# A helical minibinder on a Bacteroidales thioesterase

The binder covered a patch of strands and adjoining loops on a thioesterase family protein from Bacteroidales, a surface that mixed hydrophobic side chains with accessible backbone groups. Every structure and binding outcome described here came from computation, not from experiment.

Target sequence: MTNLKAFQDYYPEAFGHCFGCGAENPHGLHIKSYWNDDANDATIAFYTPQPYHTGGYPGYVYGGLIAAILDCHGNGTAAAAGYRFHGRAMGSLPALRYVTASLQLDYLKPTPMGMTLELHARILEVTARKVRMELWLTAAGVVTVKAQMVSVALPPSP

Starting binder, 65 residues: GKEYVLVPTKKQLKKAMKGMSPKNKKRFLAMQKEYEQTPEYKELRKKQRKINKRNRKNGYEVEDD

Folding the sequences together gives this model.
Amino acid sequence: MTNLKAFQDYYPEAFGHCFGCGAENPHGLHIKSYWNDDANDATIAFYTPQPYHTGGYPGYVYGGLIAAILDCHGNGTAAAAGYRFHGRAMGSLPALRYVTASLQLDYLKPTPMGMTLELHARILEVTARKVRMELWLTAAGVVTVKAQMVSVALPPSP
Amino acid sequence: GKEYVLVPTKKQLKKAMKGMSPKNKKRFLAMQKEYEQTPEYKELRKKQRKINKRNRKNGYEVEDD
């Protein structure tokens, strides 16, 4: 299957207003995640900071925004991993959605504002209900933040 | 020490794209090119030029682009 649509583009319209992933929330982050290797074990997304995303020191990205964009990319990655684990086409019903169970970040270096950021994930473990992954952010090839994440599947809707 | 990198050089952008699939390179470049046209990016570029001038004055090697 080609890598034409982002994982978040398959989300049901009912979730379209989510701040992190909803295509229909005009104030949302609108993270778009894709597979990034032939084995489909690594994913990538891109994000351009807005001027109001500065941290306490101008020219560097606010750490809370970094957590938010990595969280969005992580849950998108979890959805892709979960559909694959269950042998289901992306976006098939009933909807398979994930929420964050844990997200642990290590901020290694300041992240500069003046470039498109890369959000990376590598899937480490997938079970029927859980996806464990590592995440990292790069700015111009430099890793500035690393994270560990566990996402868990929401119960099926009635 | 050496002051801030706020915007990337062309060399740094090429390095950042090493290992990306062709589709992901296209996505990255499209977003970066769009960002480079914004007033916000241009202001950061001006700040970067001032930082580069200060770094050279203080004896640091600066990569121009």

The binder's N-terminal loop lay along the target loops around Tyr60 and Gly114. Its second helix crossed target Phe46 and Thr116, and its third reached target Pro51. Each trial edited the current lead, initially this starting design, and was compared with it.

## The N-terminal loop and the helices beside it

The first trial was Leu6→Phe/Ala16→Leu. Binder Leu6 had packed against target Gly59 and Tyr60 and shared a backbone hydrogen bond with Gly114, while binder Ala16 rested on target Ala140. The prediction was for much weaker binding, and the lead stood. No reliable bound arrangement emerged. Both edits added bulk, so crowding was plausible at either site.

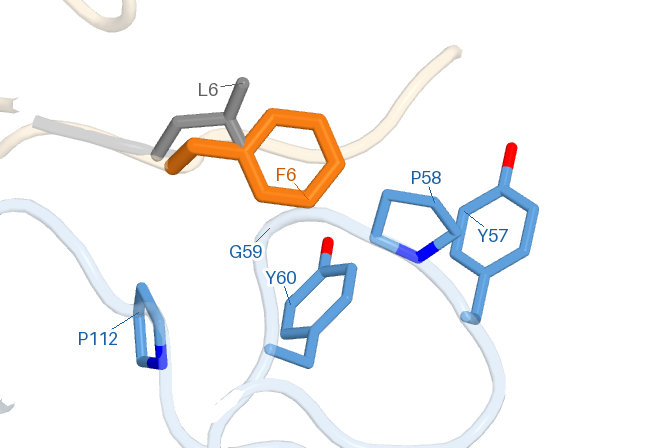
Leu6→Phe near target Tyr57 to Tyr60 and Pro112, with the variant laid onto the earlier pose, the old side chain gray, the new one orange and target residues blue. Here and below, any dashes link polar atoms that lie close in one sampled model; a bond that most other predictions lack is treated as absent in the text.

Next came Pro8→Ala/Phe28→Tyr. Binder Pro8 had touched target Met115, and binder Phe28 lay against target Phe46 and Thr116. The variant was predicted to gain affinity and became the current lead. In a shifted pose, Tyr28 kept the ring contacts and added a hydrogen bond to the Thr116 backbone. Ala8, with a backbone NH that proline lacks, bonded to target Gly114 as binder Leu6 lost that bond. Either new bond may have helped.

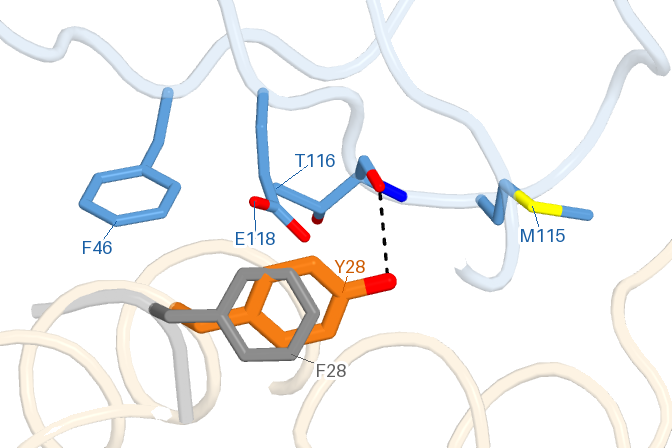
Phe28→Tyr among target Phe46, Met115, Thr116 and Glu118.

In Tyr4→Val/Val5→Pro/Gln12→Lys, the outgoing tyrosine had packed on target Tyr57 and Pro58, the valine had grazed Gly59, and the glutamine had met Met115 and Ala140. The computed binding outlook was positive, and all three edits were kept. The pose moved again: binder Val4 packed against target Tyr60 and hydrogen-bonded to it through its own backbone, and binder Leu6 regained its original contacts. Pro5 and Lys12 only brushed the target. A better-seated loop was a possible cause, though no edit was isolated.

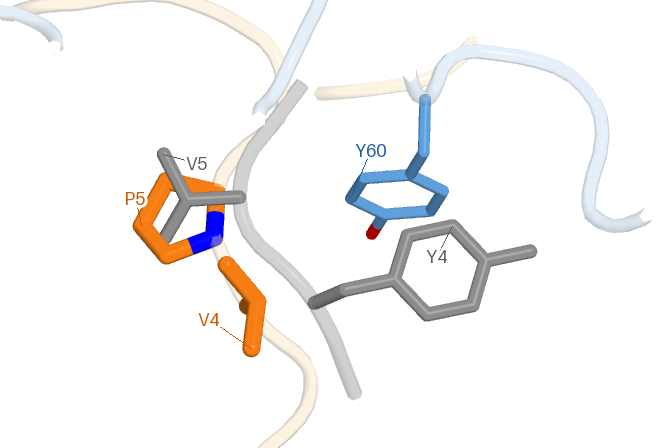
Tyr4→Val and Val5→Pro beside target Tyr60, with the old binder laid onto the new pose.

Lys26→Arg altered a second-helix residue that had no stable contact with the target. Predicted binding fell, and the edit was dropped. Arginine found no partner either. A few contacts changed elsewhere, including loss of the bond from binder Asn24 to the backbone of target Trp35, but these offered no clear explanation.

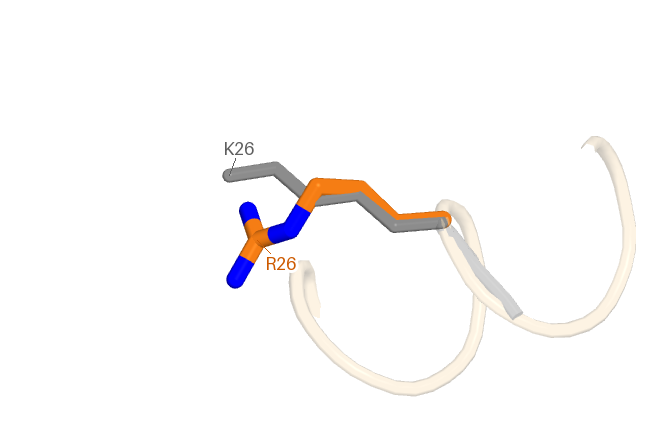
Lys26→Arg, with no target residue near enough to draw.

Val4→Gly/Leu6→Arg replaced two binder residues that lay on target Tyr60, with Leu6 also touching Gly59 and bonded to Gly114. The variant was expected to lose much affinity and was set aside. The pose shifted, Gly4 lost its hold, and Arg6 merely skimmed target Met113 and Gly114. Removing one hydrophobic side chain and putting a charge in place of the other probably loosened the loop.

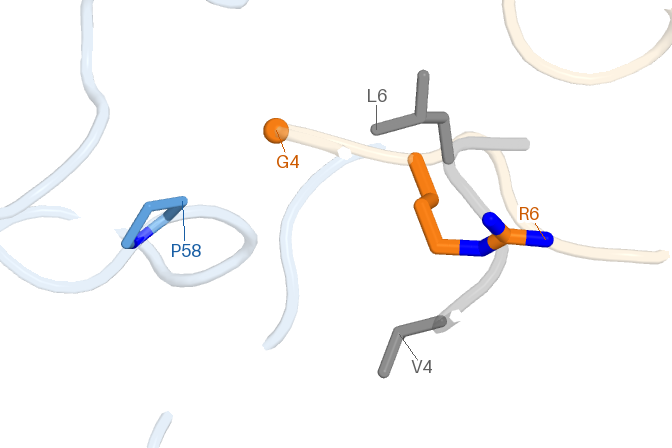
Val4→Gly and Leu6→Arg near target Pro58, with the old binder laid onto the new pose.

## The helices over Pro51 and Phe46

Leu44→Gln changed a third-helix residue that had packed against target Met113. The modelled outlook for binding was favorable, making this the current lead. Gln44 lay against target Pro51, where its methylenes could supply packing while its amide tolerated water. The gain may also have been indirect: binder Lys15 reached target Ala140, binder Leu6 moved from Gly59 and Tyr60 to Pro58, and binder Val4 gained Gly59 but lost its bond to Tyr60.

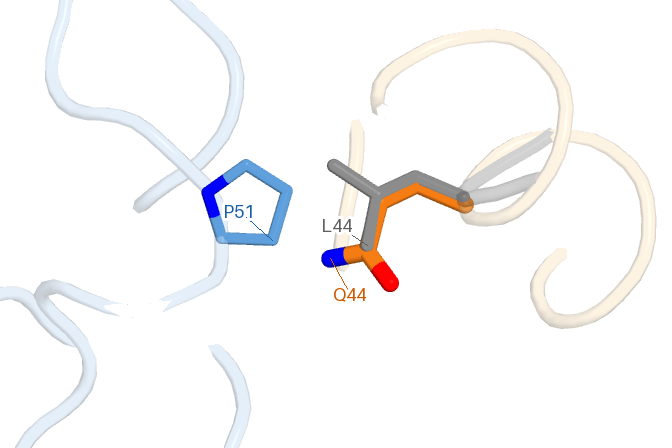
Leu44→Gln beside target Pro51, with the old binder laid onto the new pose.

Asn24→Ile followed. The binder's asparagine had hydrogen-bonded to target Asn36 while packing on Ile44 and Phe46. The prediction was a large drop in binding, so the lead was unchanged. Isoleucine preserved both packing contacts but could not form the side-chain bond, and binder Leu6 slipped off target Pro58. Hydrophobic contact alone appeared insufficient at this position.

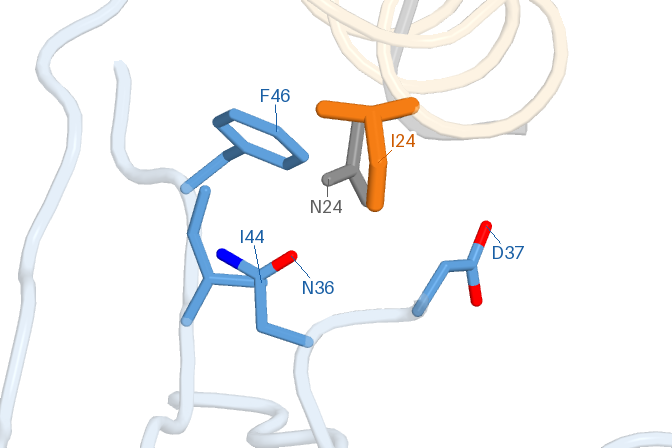
Asn24→Ile among target Asn36, Asp37, Ile44 and Phe46.

In Arg27→His/Tyr35→Asn, the binder's arginine had lain against target Tyr34 and Phe46, and its tyrosine had spanned Thr48, Gln50, Pro51 and Gly114. The variant was predicted to lose affinity and was not kept. His27 retained both aromatic partners, but Asn35 reached only Thr48, and binder Lys23 lost a salt bridge with target Asp37. Giving up the broad tyrosine ring likely cost packing, although the histidine could have shared responsibility.

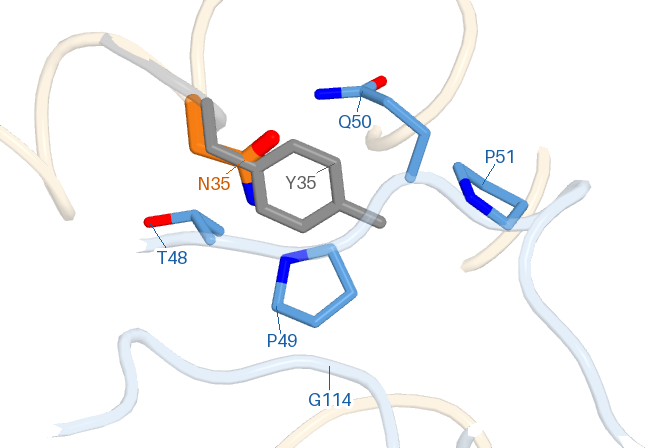
Tyr35→Asn beside target Thr48, Pro49, Gln50, Pro51 and Gly114.

## The Thr116 backbone and the interface margins

Val4→Tyr/Ala8→Pro/Tyr28→Phe restored three starting residues. Binder Val4 had touched target Tyr57, Gly59 and Tyr60, and Ala8 had touched Met115. Binder Tyr28 had packed on Phe46 and Thr116 and bonded to the latter's backbone. The computed binding outlook was strongly negative, and the lead remained. All that packing survived, but Phe28 had no hydroxyl for the hydrogen bond. This suggested that the bond mattered, without separating it from the two loop edits.

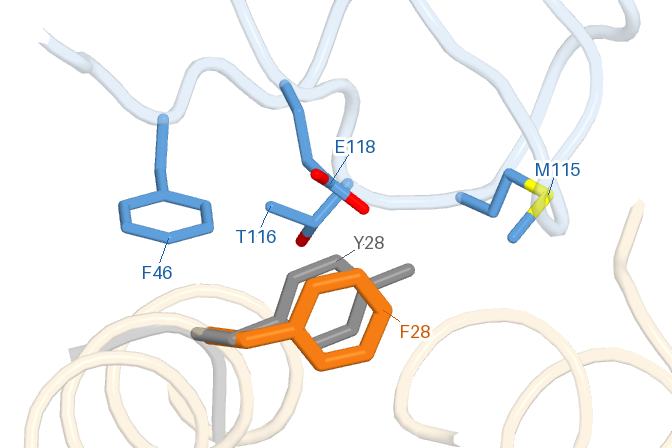
Tyr28→Phe among target Phe46, Met115, Thr116 and Glu118.

Lys26→Arg/Glu43→Ala involved two binder residues without lasting target contacts. Predicted binding was about the same, and the lead was retained. Neither replacement engaged the target. The earlier penalty with Arg26 did not show in this combination, which cautioned against reading it as a general rule.

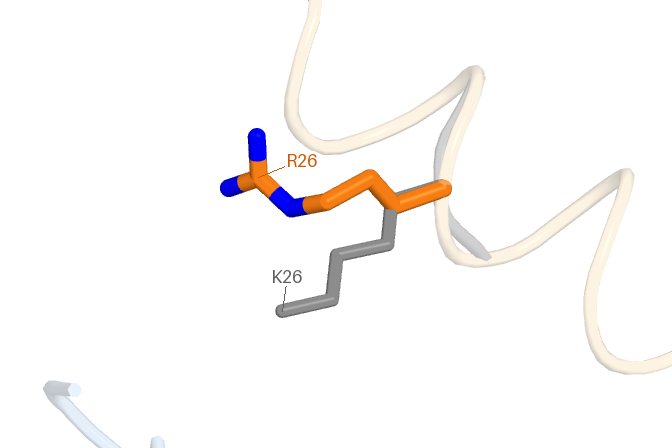
Lys26→Arg, with no target residue within drawing range.

Glu43→Ala was then tried alone, again removing a third-helix charge that had no steady target partner. The variant was expected to keep roughly the affinity of the current lead and did not replace it. Alanine also stayed clear of the target, suggesting that this charge contributed little to recognition.

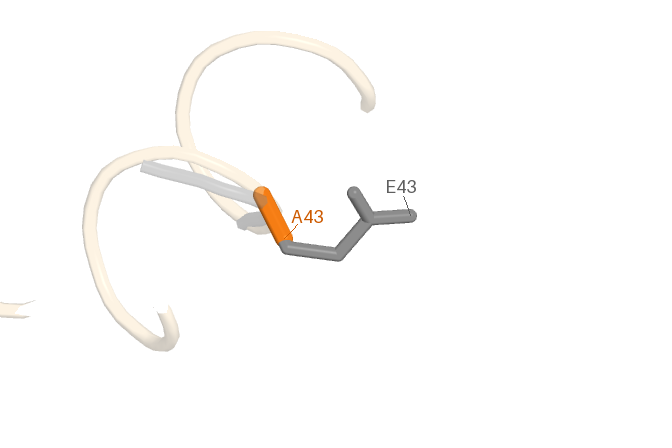
Glu43→Ala, with no target residue close enough to show.

## Along the second helix and the N-terminal loop

Asn24→His revisited the binder residue that linked target Asn36 with Ile44 and Phe46. The predicted outlook for binding was far poorer, and the edit was discarded. Histidine bonded to both the side chain and backbone of Asn36 and touched Asp37, but in a different pose, away from Ile44 and Phe46. Together with the isoleucine result, this implied a need for a compact polar group able to bond and pack at once.

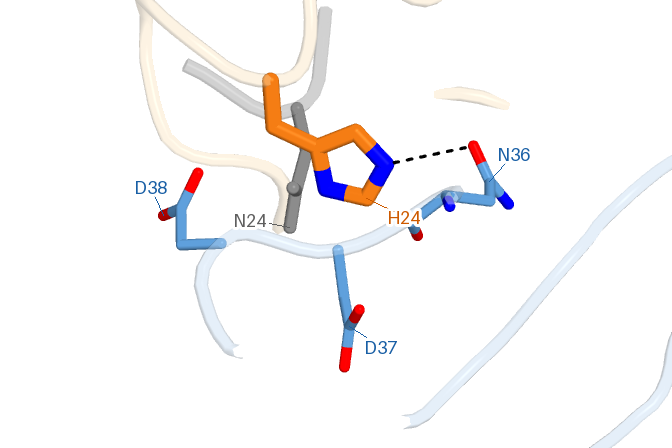
Asn24→His near target Asn36, Asp37 and Asp38, with the old binder laid onto the new pose.

In Leu6→Asp/Val7→Leu, the binder's original leucine had rested on target Pro58, and its valine had lightly touched Met113 and Gly114. The calculation pointed to much weaker binding, leaving the lead in place. The pose shifted, neither new residue held a contact, and binder Val4 left target Gly59 and Tyr60. A short, strongly hydrated carboxylate was probably a poor substitute for leucine against a proline ring.

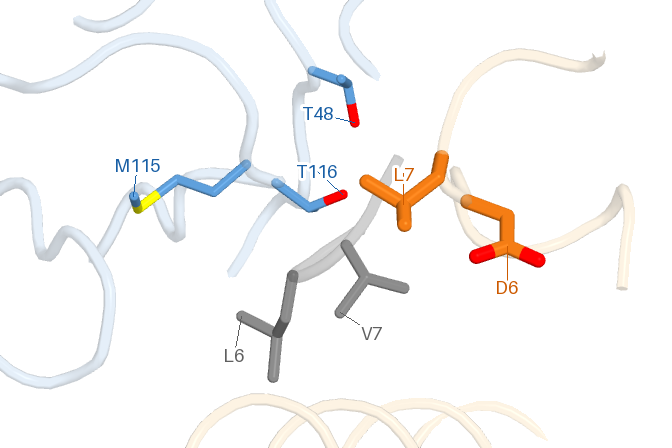
Leu6→Asp and Val7→Leu with target Thr48, Met115 and Thr116, the old binder laid onto the new pose.

Arg27→His/Glu40→Asp shortened two binder side chains, the first packed on target Tyr34 and Phe46, the second on Pro51. The variant was predicted to lose affinity and was passed over. Both replacements kept those partners, although binder Asn24 lost target Ile44 and binder Met31 lost target Thr116. Both His27 variants had now fared worse, hinting that arginine's long, flat-ended side chain suited the aromatic pair better, but neither tested this alone.

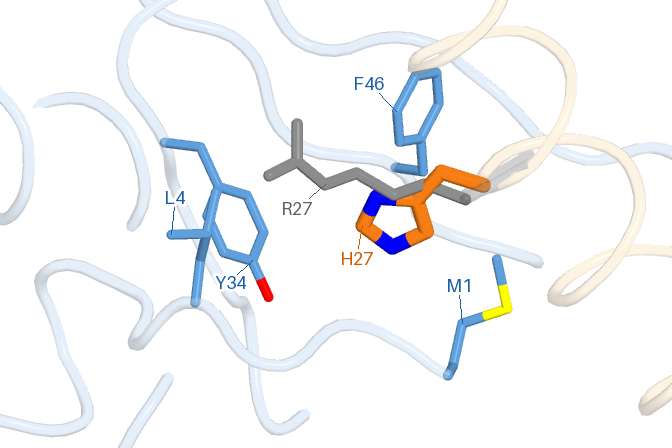
Arg27→His near target Met1, Leu4, Tyr34 and Phe46.

Leu6→Glu/Val7→Glu placed acids where the binder had packed on target Pro58 and grazed Met113 and Gly114. The modelled binding outlook was sharply negative, and the pair was not adopted. In a shifted pose, neither glutamate kept a contact, and binder Val4 and Ala8 also lost their packing. As with aspartate, the loop seemed to favor water once it carried extra charge.

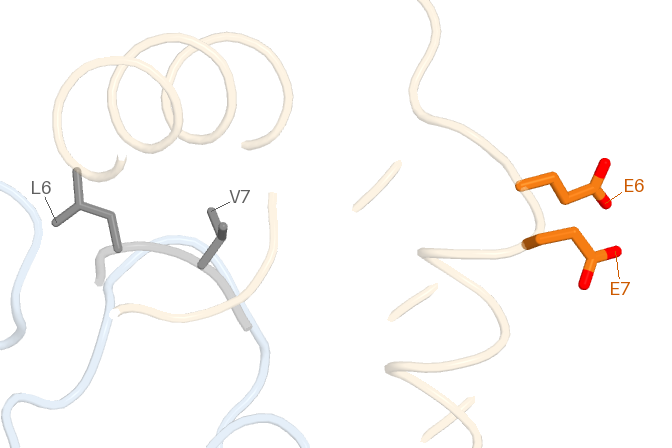
Leu6→Glu and Val7→Glu, with the old binder laid onto the new pose and no target residue near enough to draw.

Lys23→Met/Met31→His changed a binder lysine that formed a salt bridge with target Asp37 and a methionine that packed on target Phe46, Tyr47 and Thr116. Predicted binding improved, and the variant became the current lead. Met23 exchanged the salt bridge for packing on target Leu4, His31 kept Phe46 and Thr116, and binder Gln32 gained a bond to the backbone of target Gly114. Exposed salt bridges often contribute little, so the hydrophobic contact may have been worth more, though either edit could have produced the gain.

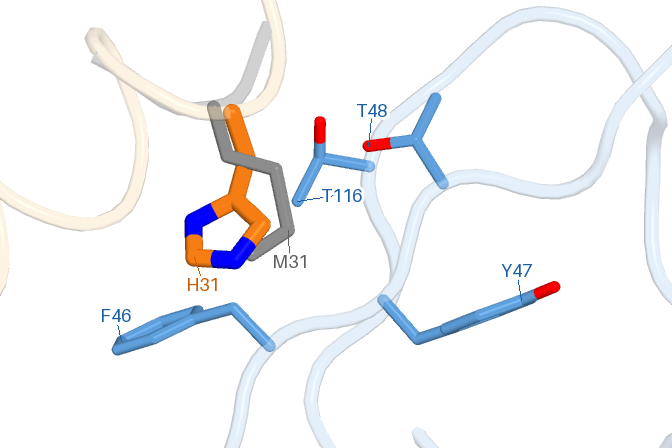
Met31→His among target Phe46, Tyr47, Thr48 and Thr116.

## The assembled interface

That variant was the best overall, with a confidently modelled interface and far better predicted binding than the start. It carried Tyr4→Val/Val5→Pro/Pro8→Ala/Gln12→Lys/Lys23→Met/Phe28→Tyr/Met31→His/Leu44→Gln.

Final binder: GKEVPLVATKKKLKKAMKGMSPMNKKRYLAHQKEYEQTPEYKEQRKKQRKINKRNRKNGYEVEDD

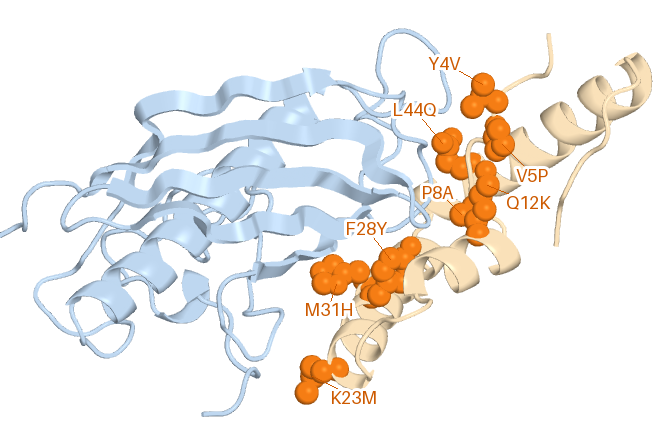
The final complex, with the target pale blue, the binder pale orange and side chains that differ from the start as orange spheres.

The predictions favored a second helix that surrounded target Phe46 and hydrogen-bonded to its neighbors. On the binder, this meant a small amide at position 24 for target Asn36, arginine at 27 against Tyr34, tyrosine at 28 and glutamine at 32 for the Thr116 backbone, and a broad aromatic ring at 35 beside Pro51. Methionine at 23, histidine at 31 and glutamine at 44 were favored additions. Modest aliphatic side chains at binder positions 4, 6 and 8 suited target Pro58 to Tyr60 and Met115.

The predictions argued against replacing binder Asn24 with a hydrophobic or larger residue. They also disfavored variants with charge or extra bulk at binder position 6, or histidine at 27, although these always came with another edit.